The target is RNA 2',3'-cyclic phosphodiesterase from Dactylosporangium.

Target sequence: MRLFIAAYLPEEAERHFAAMVGTLAVARPMPEGQSLRLVPAAQWHMTLAFIGDVEDERRDDAVEVLEALPQIVPRVRIRGGGRFGRGKFTTLVAKVDGDVAPLGDAVRKLLKKRKLPFDHRPLQPHVTIARPGDRLPGADLAADLEVLRAYEGPEWPVDDVRLMKSELGPRPTYEMLATTREPR

Starting binder: NDDDDDEEYNKLIDKFFPEAKKYLEENGVTNATEKQIEDVMELYLDDIFEFGIGMGIEALLKAILKEFQ

The two are predicted to dock like this:
């Protein structure tokens, strides 16, 4: 199974972000057979750790990482955005402002303690919006980038950290295996 | 715009392209154009960025090979 650990947006932050995303050219309905690869709102997340492919028997070890996570609840907001990559690999992102490094470090320390693999690259806290590549006209891309650069969302506490299972491929599906969020 | 060409993401793309091309050639796909390889890489862009070259690369390369078979 392919695993990652990510933070998810609470309802107020998700609604505020969705209102902004809805104004973008990348959110425009496309003719049938065309796509700007807009990420569905339910899939918006900030990755804290990429675990990768592990044997199915390692699922419970990964759930225990979430259960053992210390009470590190940074306050963050989406502020600004831009693009990653170039040409056909252009990806629109929003930047996450706030001190997530202690939470990311705690997750990775627990993964190491459990001898679970993970990507050691430094975190660049972000939320992926769309992957238009070179299919969005340059004027529309420039307009969307200006909207993203100016965006500032509400502040929230990072208290919804999830263990996620993903499928490899162009249209990924995600299954939540565990969450730090208590029922309210 | 400096944010438009994030250095780490560009490095991953540039490193992954020759790995994908080599794997395709080793597995009998010797006539794939640069455009065809790039188009398939764009479909798997999340997997390239999330796992990098060092983790899960074989599963990713196999998935890319299937797009040509």
């Amino acid at each position: 199974m392919r695993l990652f650990i990510a933070a998810y947006l609470p309802e107020e932050a998700e609604r505020h972000f969705a209102a902004m995303v809805g104004t973008l050219a990348v959110a425009r309905p496309m003719p049938e057979g065309q796509s700007l690869r807009l990420v569905p709102a339910a899939q918006w997340h900030m990755t804290l750790a990429f675990i990768g492919d592990v044997e199915d028997e390692r699922r419970d070890d990964a759930v225990e990482v979430l259960e053992a996570l210390p009470q590190i609840v940074p306050r963050v907001r989406i502020r600004g955005g831009g693009r990653f990559g170039r040409g056909k690999f252009t990806t629109l992102v929003a930047k996450v402002d706030g001190d997530v490094a202690p939470l990311g470090d705690a997750v990775r320390k627990l993964l190491k303690k459990r001898k679970l693999p993970f990507d050691h690259r430094p975190l660049q806290p972000h939320v992926t919006i769309a992957r238009p590549g070179d299919r969005l006209p340059g004027a529309d891309l420039a307009a969307d980038l200006e909207v993203l650069r100016a965006y500032e969302g509400p502040e929230w506490p990072v208290d919804d950290v999830r263990l996620m299972k993903s499928e490899l491929g162009p249209r990924p599906t995600y299954e939540m295996l565990a969450t730090t969020r208590e029922p309210r | 715009n400096d944010d438009d060409d994030d250095e780490e993401y560009n490095k991953l793309i540039d490193k992954f392209f020759p790995e994908a091309k080599k794997y395709l050639e080793e597995n009998g796909v010797t006539n794939a154009t640069e455009k065809q390889i790039e188009d398939v890489m764009e479909l798997y862009l999340d997997d390239i960025f999330e796992f990098g070259i060092g983790m899960g690369i074989e599963a990713l390369l196999k998935a890319i090979l299937k797009e040509f078979q």

All structures here are computer predictions, and each effect is calculated from the modelled interface rather than measured.

## Variant 1: Glu38Lys + Leu43Gln

In the binder's second helix, Glu38 forms a salt bridge with target Lys88 and rests on Phe89, while Leu43 contacts target Arg37 and Pro170. The predicted effect is strongly negative, so the starting binder remains the template. No reliable binding pose emerges; repulsion between the new lysine and target Lys88 may contribute.

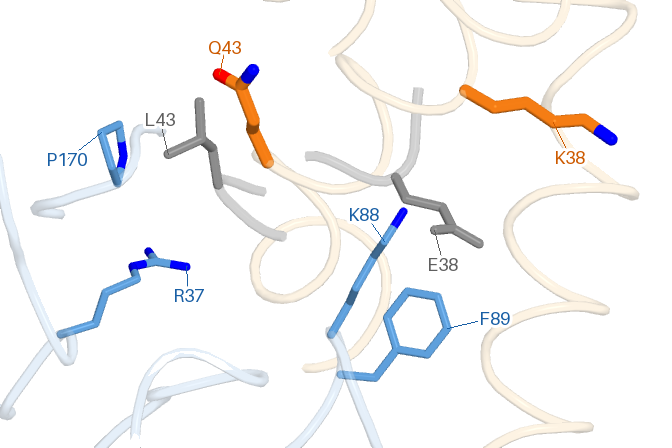
Glu38Lys + Leu43Gln near target Arg37, Lys88, Phe89 and Pro170, with old side chains gray, new ones orange and target residues blue. Only one of the repeated predictions is pictured each time, with dashes for its possible hydrogen bonds; only those that persist from model to model count as bonds in the text.

## Variant 2: Asp6Asn + Phe17Tyr

In the first helix, Asp6 touches target Phe84 and hydrogen-bonds to Gln124; binder Phe17 has no lasting target contact. The predicted effect is positive, and this becomes the template. Asn6 hydrogen-bonds to the backbone of target Gly85, and binder Asp5 gains a salt bridge with target Lys95. Tyr17 stays off the interface, making Asn6 the likelier, though unproven, contributor.

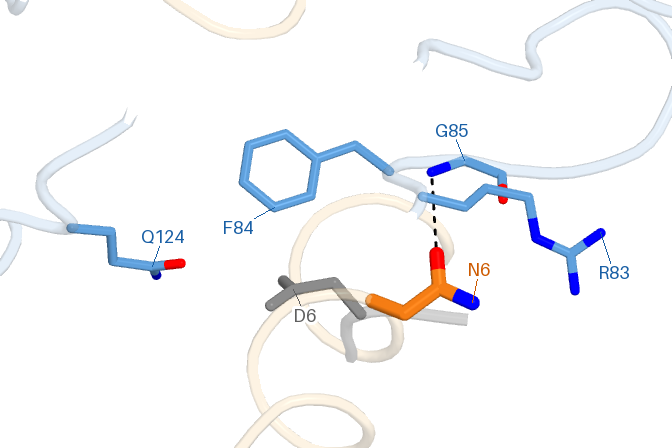
Asp6Asn beside target Phe84, Gly85 and Gln124.

## Variant 3: Asn6His + Glu42Gln + Phe49Ile + Glu50Ser

Asn6 bonds to target Gly85. In the second helix, Glu42 pairs with target Arg37 and Arg135, Phe49 touches target Phe84, and Glu50 pairs with target Arg2. Together the mutations have a negative predicted effect. His6 keeps its bond, but those salt bridges and the Phe49 packing disappear. Removing acids from an arginine-rich surface plausibly explains the cost.

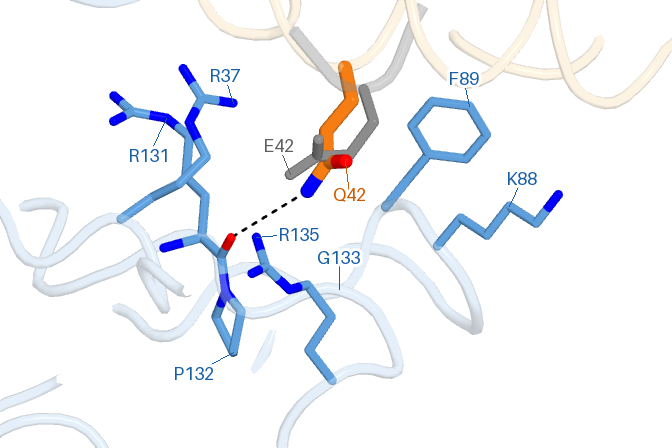
Glu42Gln among target Arg37, Phe89, Arg131 and Arg135.

## Variant 4: Asp14Glu + Phe51Leu

First-helix Asp14 pairs with target Arg86, and loop residue Phe51 lies against target Arg2, Phe50 and Leu168. The predicted effect is negative. Glu14 keeps the charge but loses the salt bridge, suggesting that side-chain length matters. Leu51 also loses contact with target Leu168, so the cost cannot be assigned to either mutation.

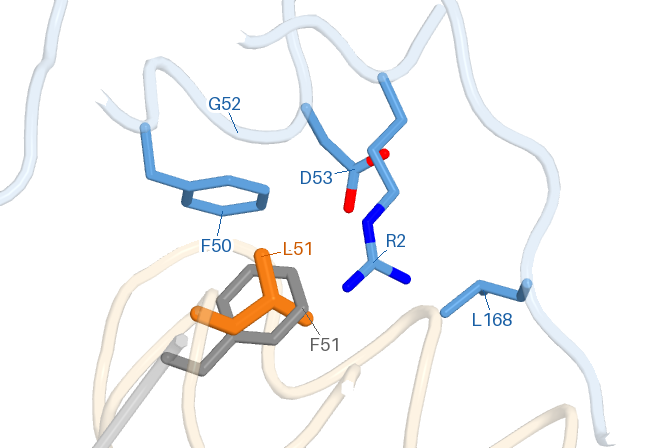
Phe51Leu near target Arg2, Phe50 and Leu168.

## Variant 5: Tyr9Pro + Leu12Ala + Phe49Val + Glu50Ala

Tyr9 and Phe49 touch target Phe84, Leu12 grazes target Arg121, and Glu50 pairs with target Arg2. The predicted effect is neutral, and the template stays. Pro9 contacts target Phe84 and Gly85, while Val49 loses its packing and Ala50 its salt bridge. Those contacts may be dispensable, or offset by gains such as binder Glu7 pairing with target Arg86.

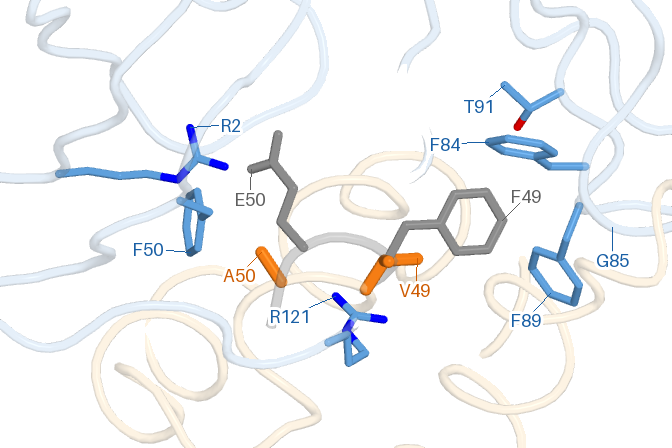
Phe49Val + Glu50Ala near target Arg2, Phe50, Phe84 and Arg121.

## Variant 6: Asn6His + Asp47Ile + Glu50Arg

Asn6 bonds to target Gly85, and Asp47 and Glu50 both pair with target Arg2. Asp47 also contacts target Leu168 and the Gly169 backbone. A strongly negative predicted effect follows, and the binder cannot be placed reliably. Replacing these acids with a hydrophobic residue and a base probably suits this positively charged site poorly.

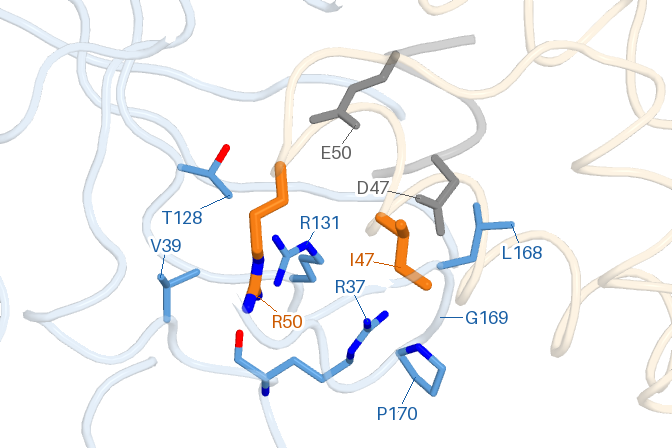
Asp47Ile + Glu50Arg overlaid on the template's pose, near target Arg37, Arg131, Leu168 and Gly169.

## Variant 7: Asp5Asn + Phe51Asp + Leu60Phe

Asp5 pairs with target Lys95, Phe51 covers target Arg2, Phe50 and Leu168, and third-helix Leu60 brushes that same leucine. Here the predicted effect is strongly negative, with no dependable pose to inspect. Putting a charge against the nonpolar surface that Phe51 covers is one possible cause.

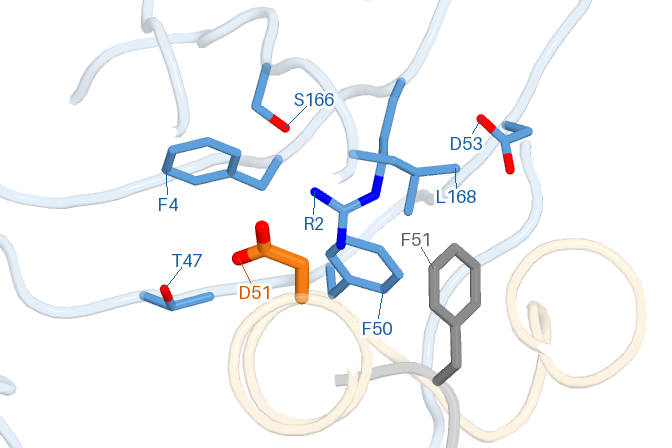
Phe51Asp overlaid on the template's pose, near target Arg2, Phe50, Asp53 and Leu168.

## Variant 8: Asn6Trp + Glu38Trp

Asn6 bonds to target Gly85, while Glu38 engages target Lys88 and Phe89. The pair has a negative predicted effect. Trp6 lies against target Arg83 and Phe84, and Trp38 against target Phe89. This packing apparently fails to repay the polar contacts lost at both positions, along with binder Glu42's salt bridge to target Arg37.

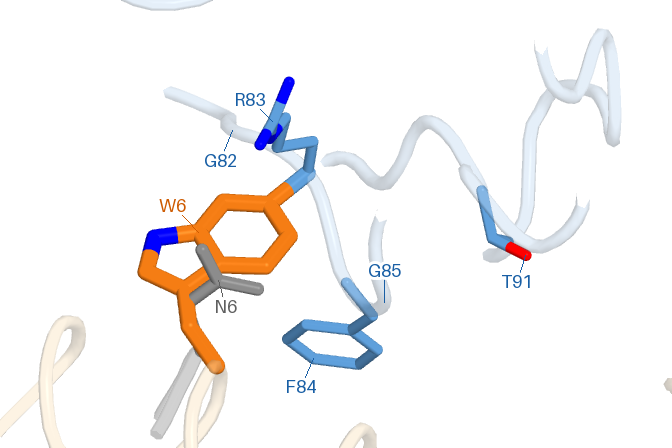
Asn6Trp beside target Arg83, Phe84 and Gly85.

## Variant 9: Leu12Ser + Phe49Val + Phe51Met + Ile53Pro

Leu12 grazes target Arg121, Phe49 touches target Phe84, and Phe51 covers target Arg2, Phe50 and Leu168; binder loop residue Ile53 has no stable target contact. The predicted effect is positive, and all four mutations enter the template. Ser12 hydrogen-bonds to target Arg121, and Pro53 rests against it. Binder Tyr9 also gains a hydrogen bond to target Thr91. These gains may outweigh the reduced packing of Val49 and of Met51, which retains only target Phe50.

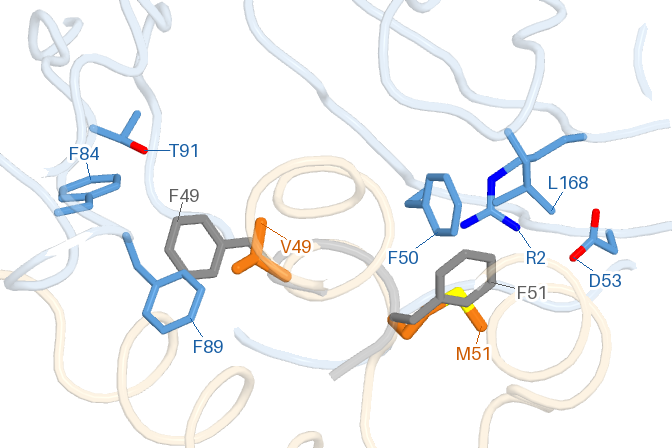
Phe49Val + Phe51Met near target Arg2, Phe50, Phe84 and Leu168.

## Variant 10: Asp5Met + Tyr9Phe + Lys35Asp

Asp5 pairs with target Lys95, and Tyr9 contacts target Phe84, Gly85 and Thr91. Second-helix Lys35 sits near the like charge of target Lys88. With a positive predicted effect, this variant becomes the template. Met5 nestles against target Phe84, Gln124 and His126, and Phe9 keeps its neighbours without the hydroxyl's hydrogen bond. Asp35 forms a salt bridge and a backbone hydrogen bond with target Lys88, while binder Asp2 takes over pairing with target Lys95. Both the added packing and the switch from repulsion to attraction could help.

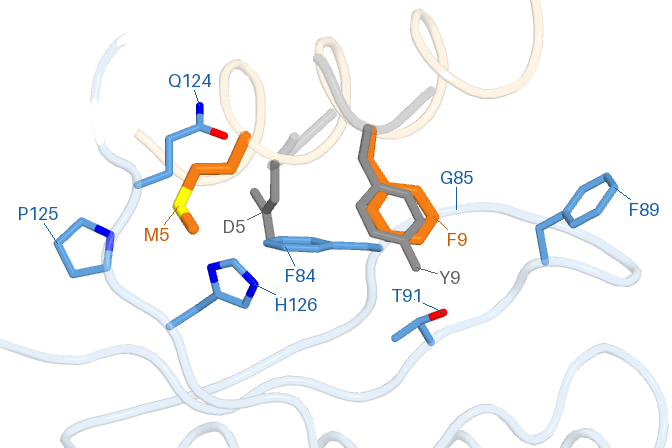
Asp5Met + Tyr9Phe near target Phe84, Thr91, Gln124 and His126.

## Variant 11: Glu8Ile + Glu42Gln

First-helix Glu8 forms a salt bridge with target Arg121, as Glu42 does with target Arg37 and Arg135. The predicted effect is negative. Ile8 only skims the target, and Gln42 trades its salt bridges for a hydrogen bond to the backbone of target Arg131. As in variant 3, an amide seems a poor substitute for this acid, although Glu42Gln is never tested alone.

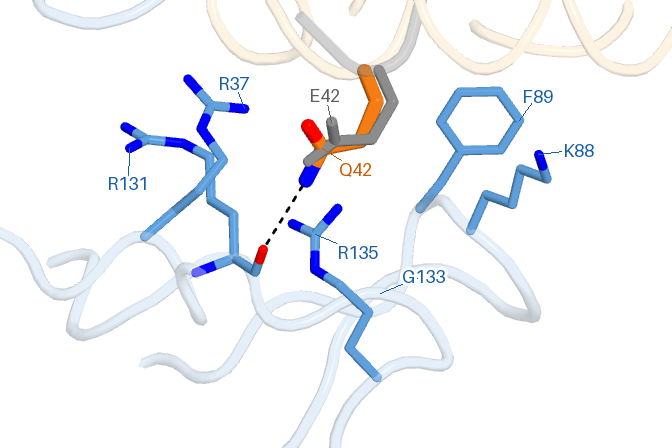
Glu42Gln beside target Arg37, Arg131 and Arg135.

## Variant 12: Glu38Phe + Asp46Ser

Glu38 now touches only target Phe89, and second-helix Asp46 pairs with target Arg131. The predicted effect is negligible, leaving the template unchanged. Phe38 keeps the packing, while Ser46 loses the salt bridge. Either that bridge contributes little or the new ring compensates.

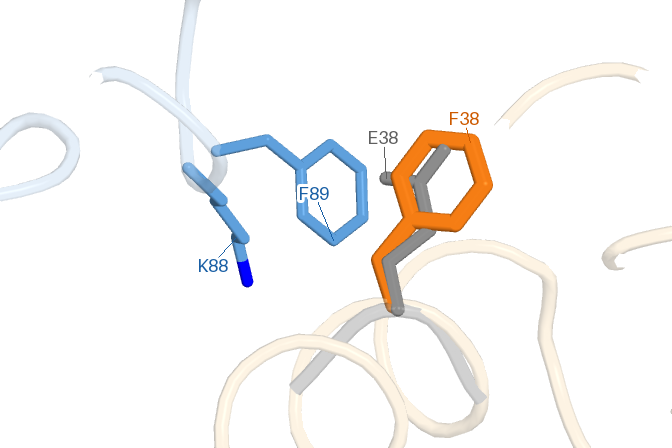
Glu38Phe beside target Lys88 and Phe89.

## Variant 13: Asp46Phe + Asp47Glu + Glu50Pro

Asp46 pairs with target Arg131, Asp47 engages target Arg2, Leu168 and Gly169, and Glu50 rests on target Phe50. The predicted effect is large and negative, and no credible pose results. Phenylalanine may crowd the site, glutamate may overreach, or proline may distort the end of the helix.

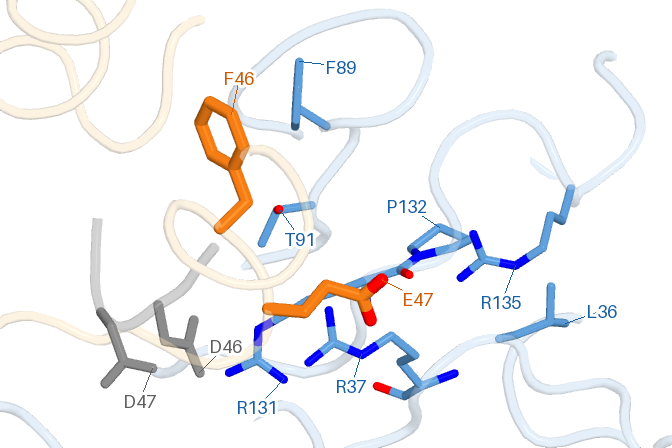
Asp46Phe + Asp47Glu overlaid on the template's pose, near target Arg37, Phe89, Arg131 and Arg135.

## Variant 14: Asp4Asn + Glu8Gln

In the first helix, Asp4 brushes target Gln124 and Glu8 pairs with target Arg121. The predicted effect is neutral, and neither mutation is kept. Asn4 makes a backbone hydrogen bond to target Gln124, and Gln8 lies against target Arg121 and Gln124, perhaps balancing the lost salt bridge.

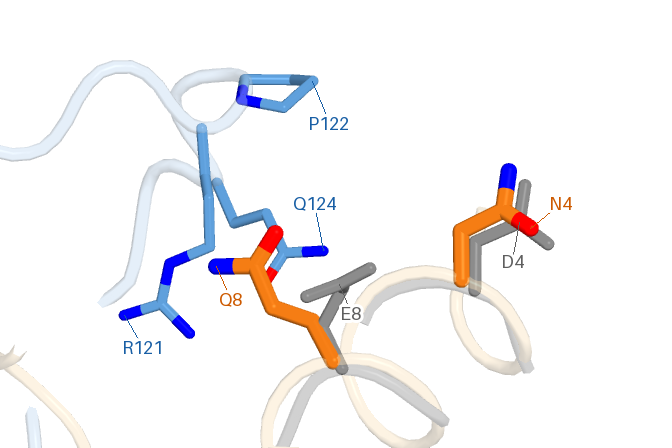
Asp4Asn + Glu8Gln near target Arg121, Pro122 and Gln124.

## Variant 15: Glu38Arg + Tyr44Phe

Glu38 touches target Phe89, and second-helix Tyr44 lies on target Leu168 and Gly169. This combination has a negative predicted effect. Arg38 keeps its packing, but Phe44 loses target Leu168, and binder Asp35 and Asp47 lose hydrogen bonds. Positive charge near target Lys88 may be unfavorable, which would also fit variant 1.

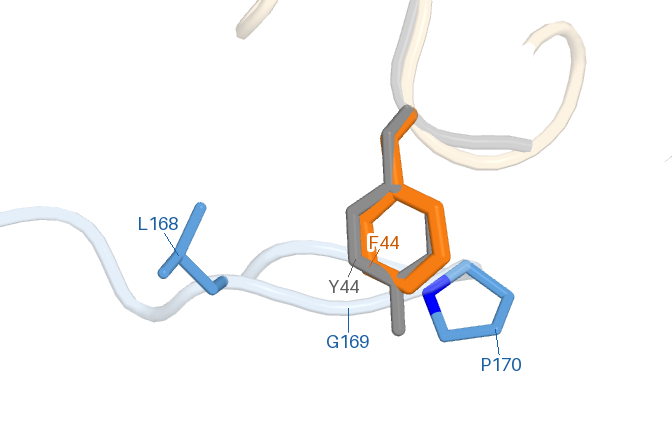
Tyr44Phe beside target Leu168, Gly169 and Pro170.

## What the predictions favor

The best design is variant 10, whose predicted interface is far better than the starting binder's. It carries Asp5Met + Asp6Asn + Tyr9Phe + Leu12Ser + Phe17Tyr + Lys35Asp + Phe49Val + Phe51Met + Ile53Pro.

Final binder: NDDDMNEEFNKSIDKFYPEAKKYLEENGVTNATEDQIEDVMELYLDDIVEMGPGMGIEALLKAILKEFQ

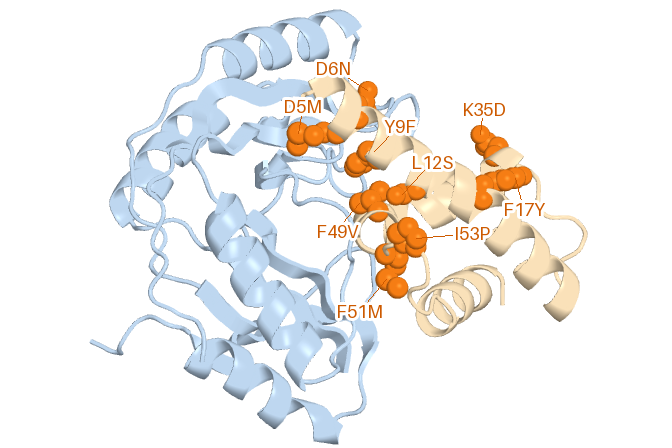
The final complex, with the target pale blue, the binder pale orange and side chains changed from the start as orange spheres.

Because mutations come in groups, preferences at single positions are inferences. The predictions favor an acidic second helix: Asp35 and Asp39 facing target Lys88, Glu42 facing target Arg37 and Arg135, and Asp47 facing target Arg2. Nonpolar Ile13, Met41 and Leu45, never varied, surround target Phe89, while Tyr44 covers target Leu168.

On the first helix, they favor nonpolar Met5 and Phe9 against target Phe84, a hydrogen-bonding Asn6 at target Gly85, and the short acid Asp14 at target Arg86. Small, polar Ser12 and the loop's Pro53 meet target Arg121, and Met51 supplies a nonpolar contact with target Phe50.

Some salt bridges appear negotiable, since binder Gln8, Ser46 and Ala50 each occur in neutral variants. The predictions argue against positive charge at binder positions 35, 38 or 50, neutralizing Glu42, replacing Asp47, an acid at 51, and bulky rings at 6 or 46.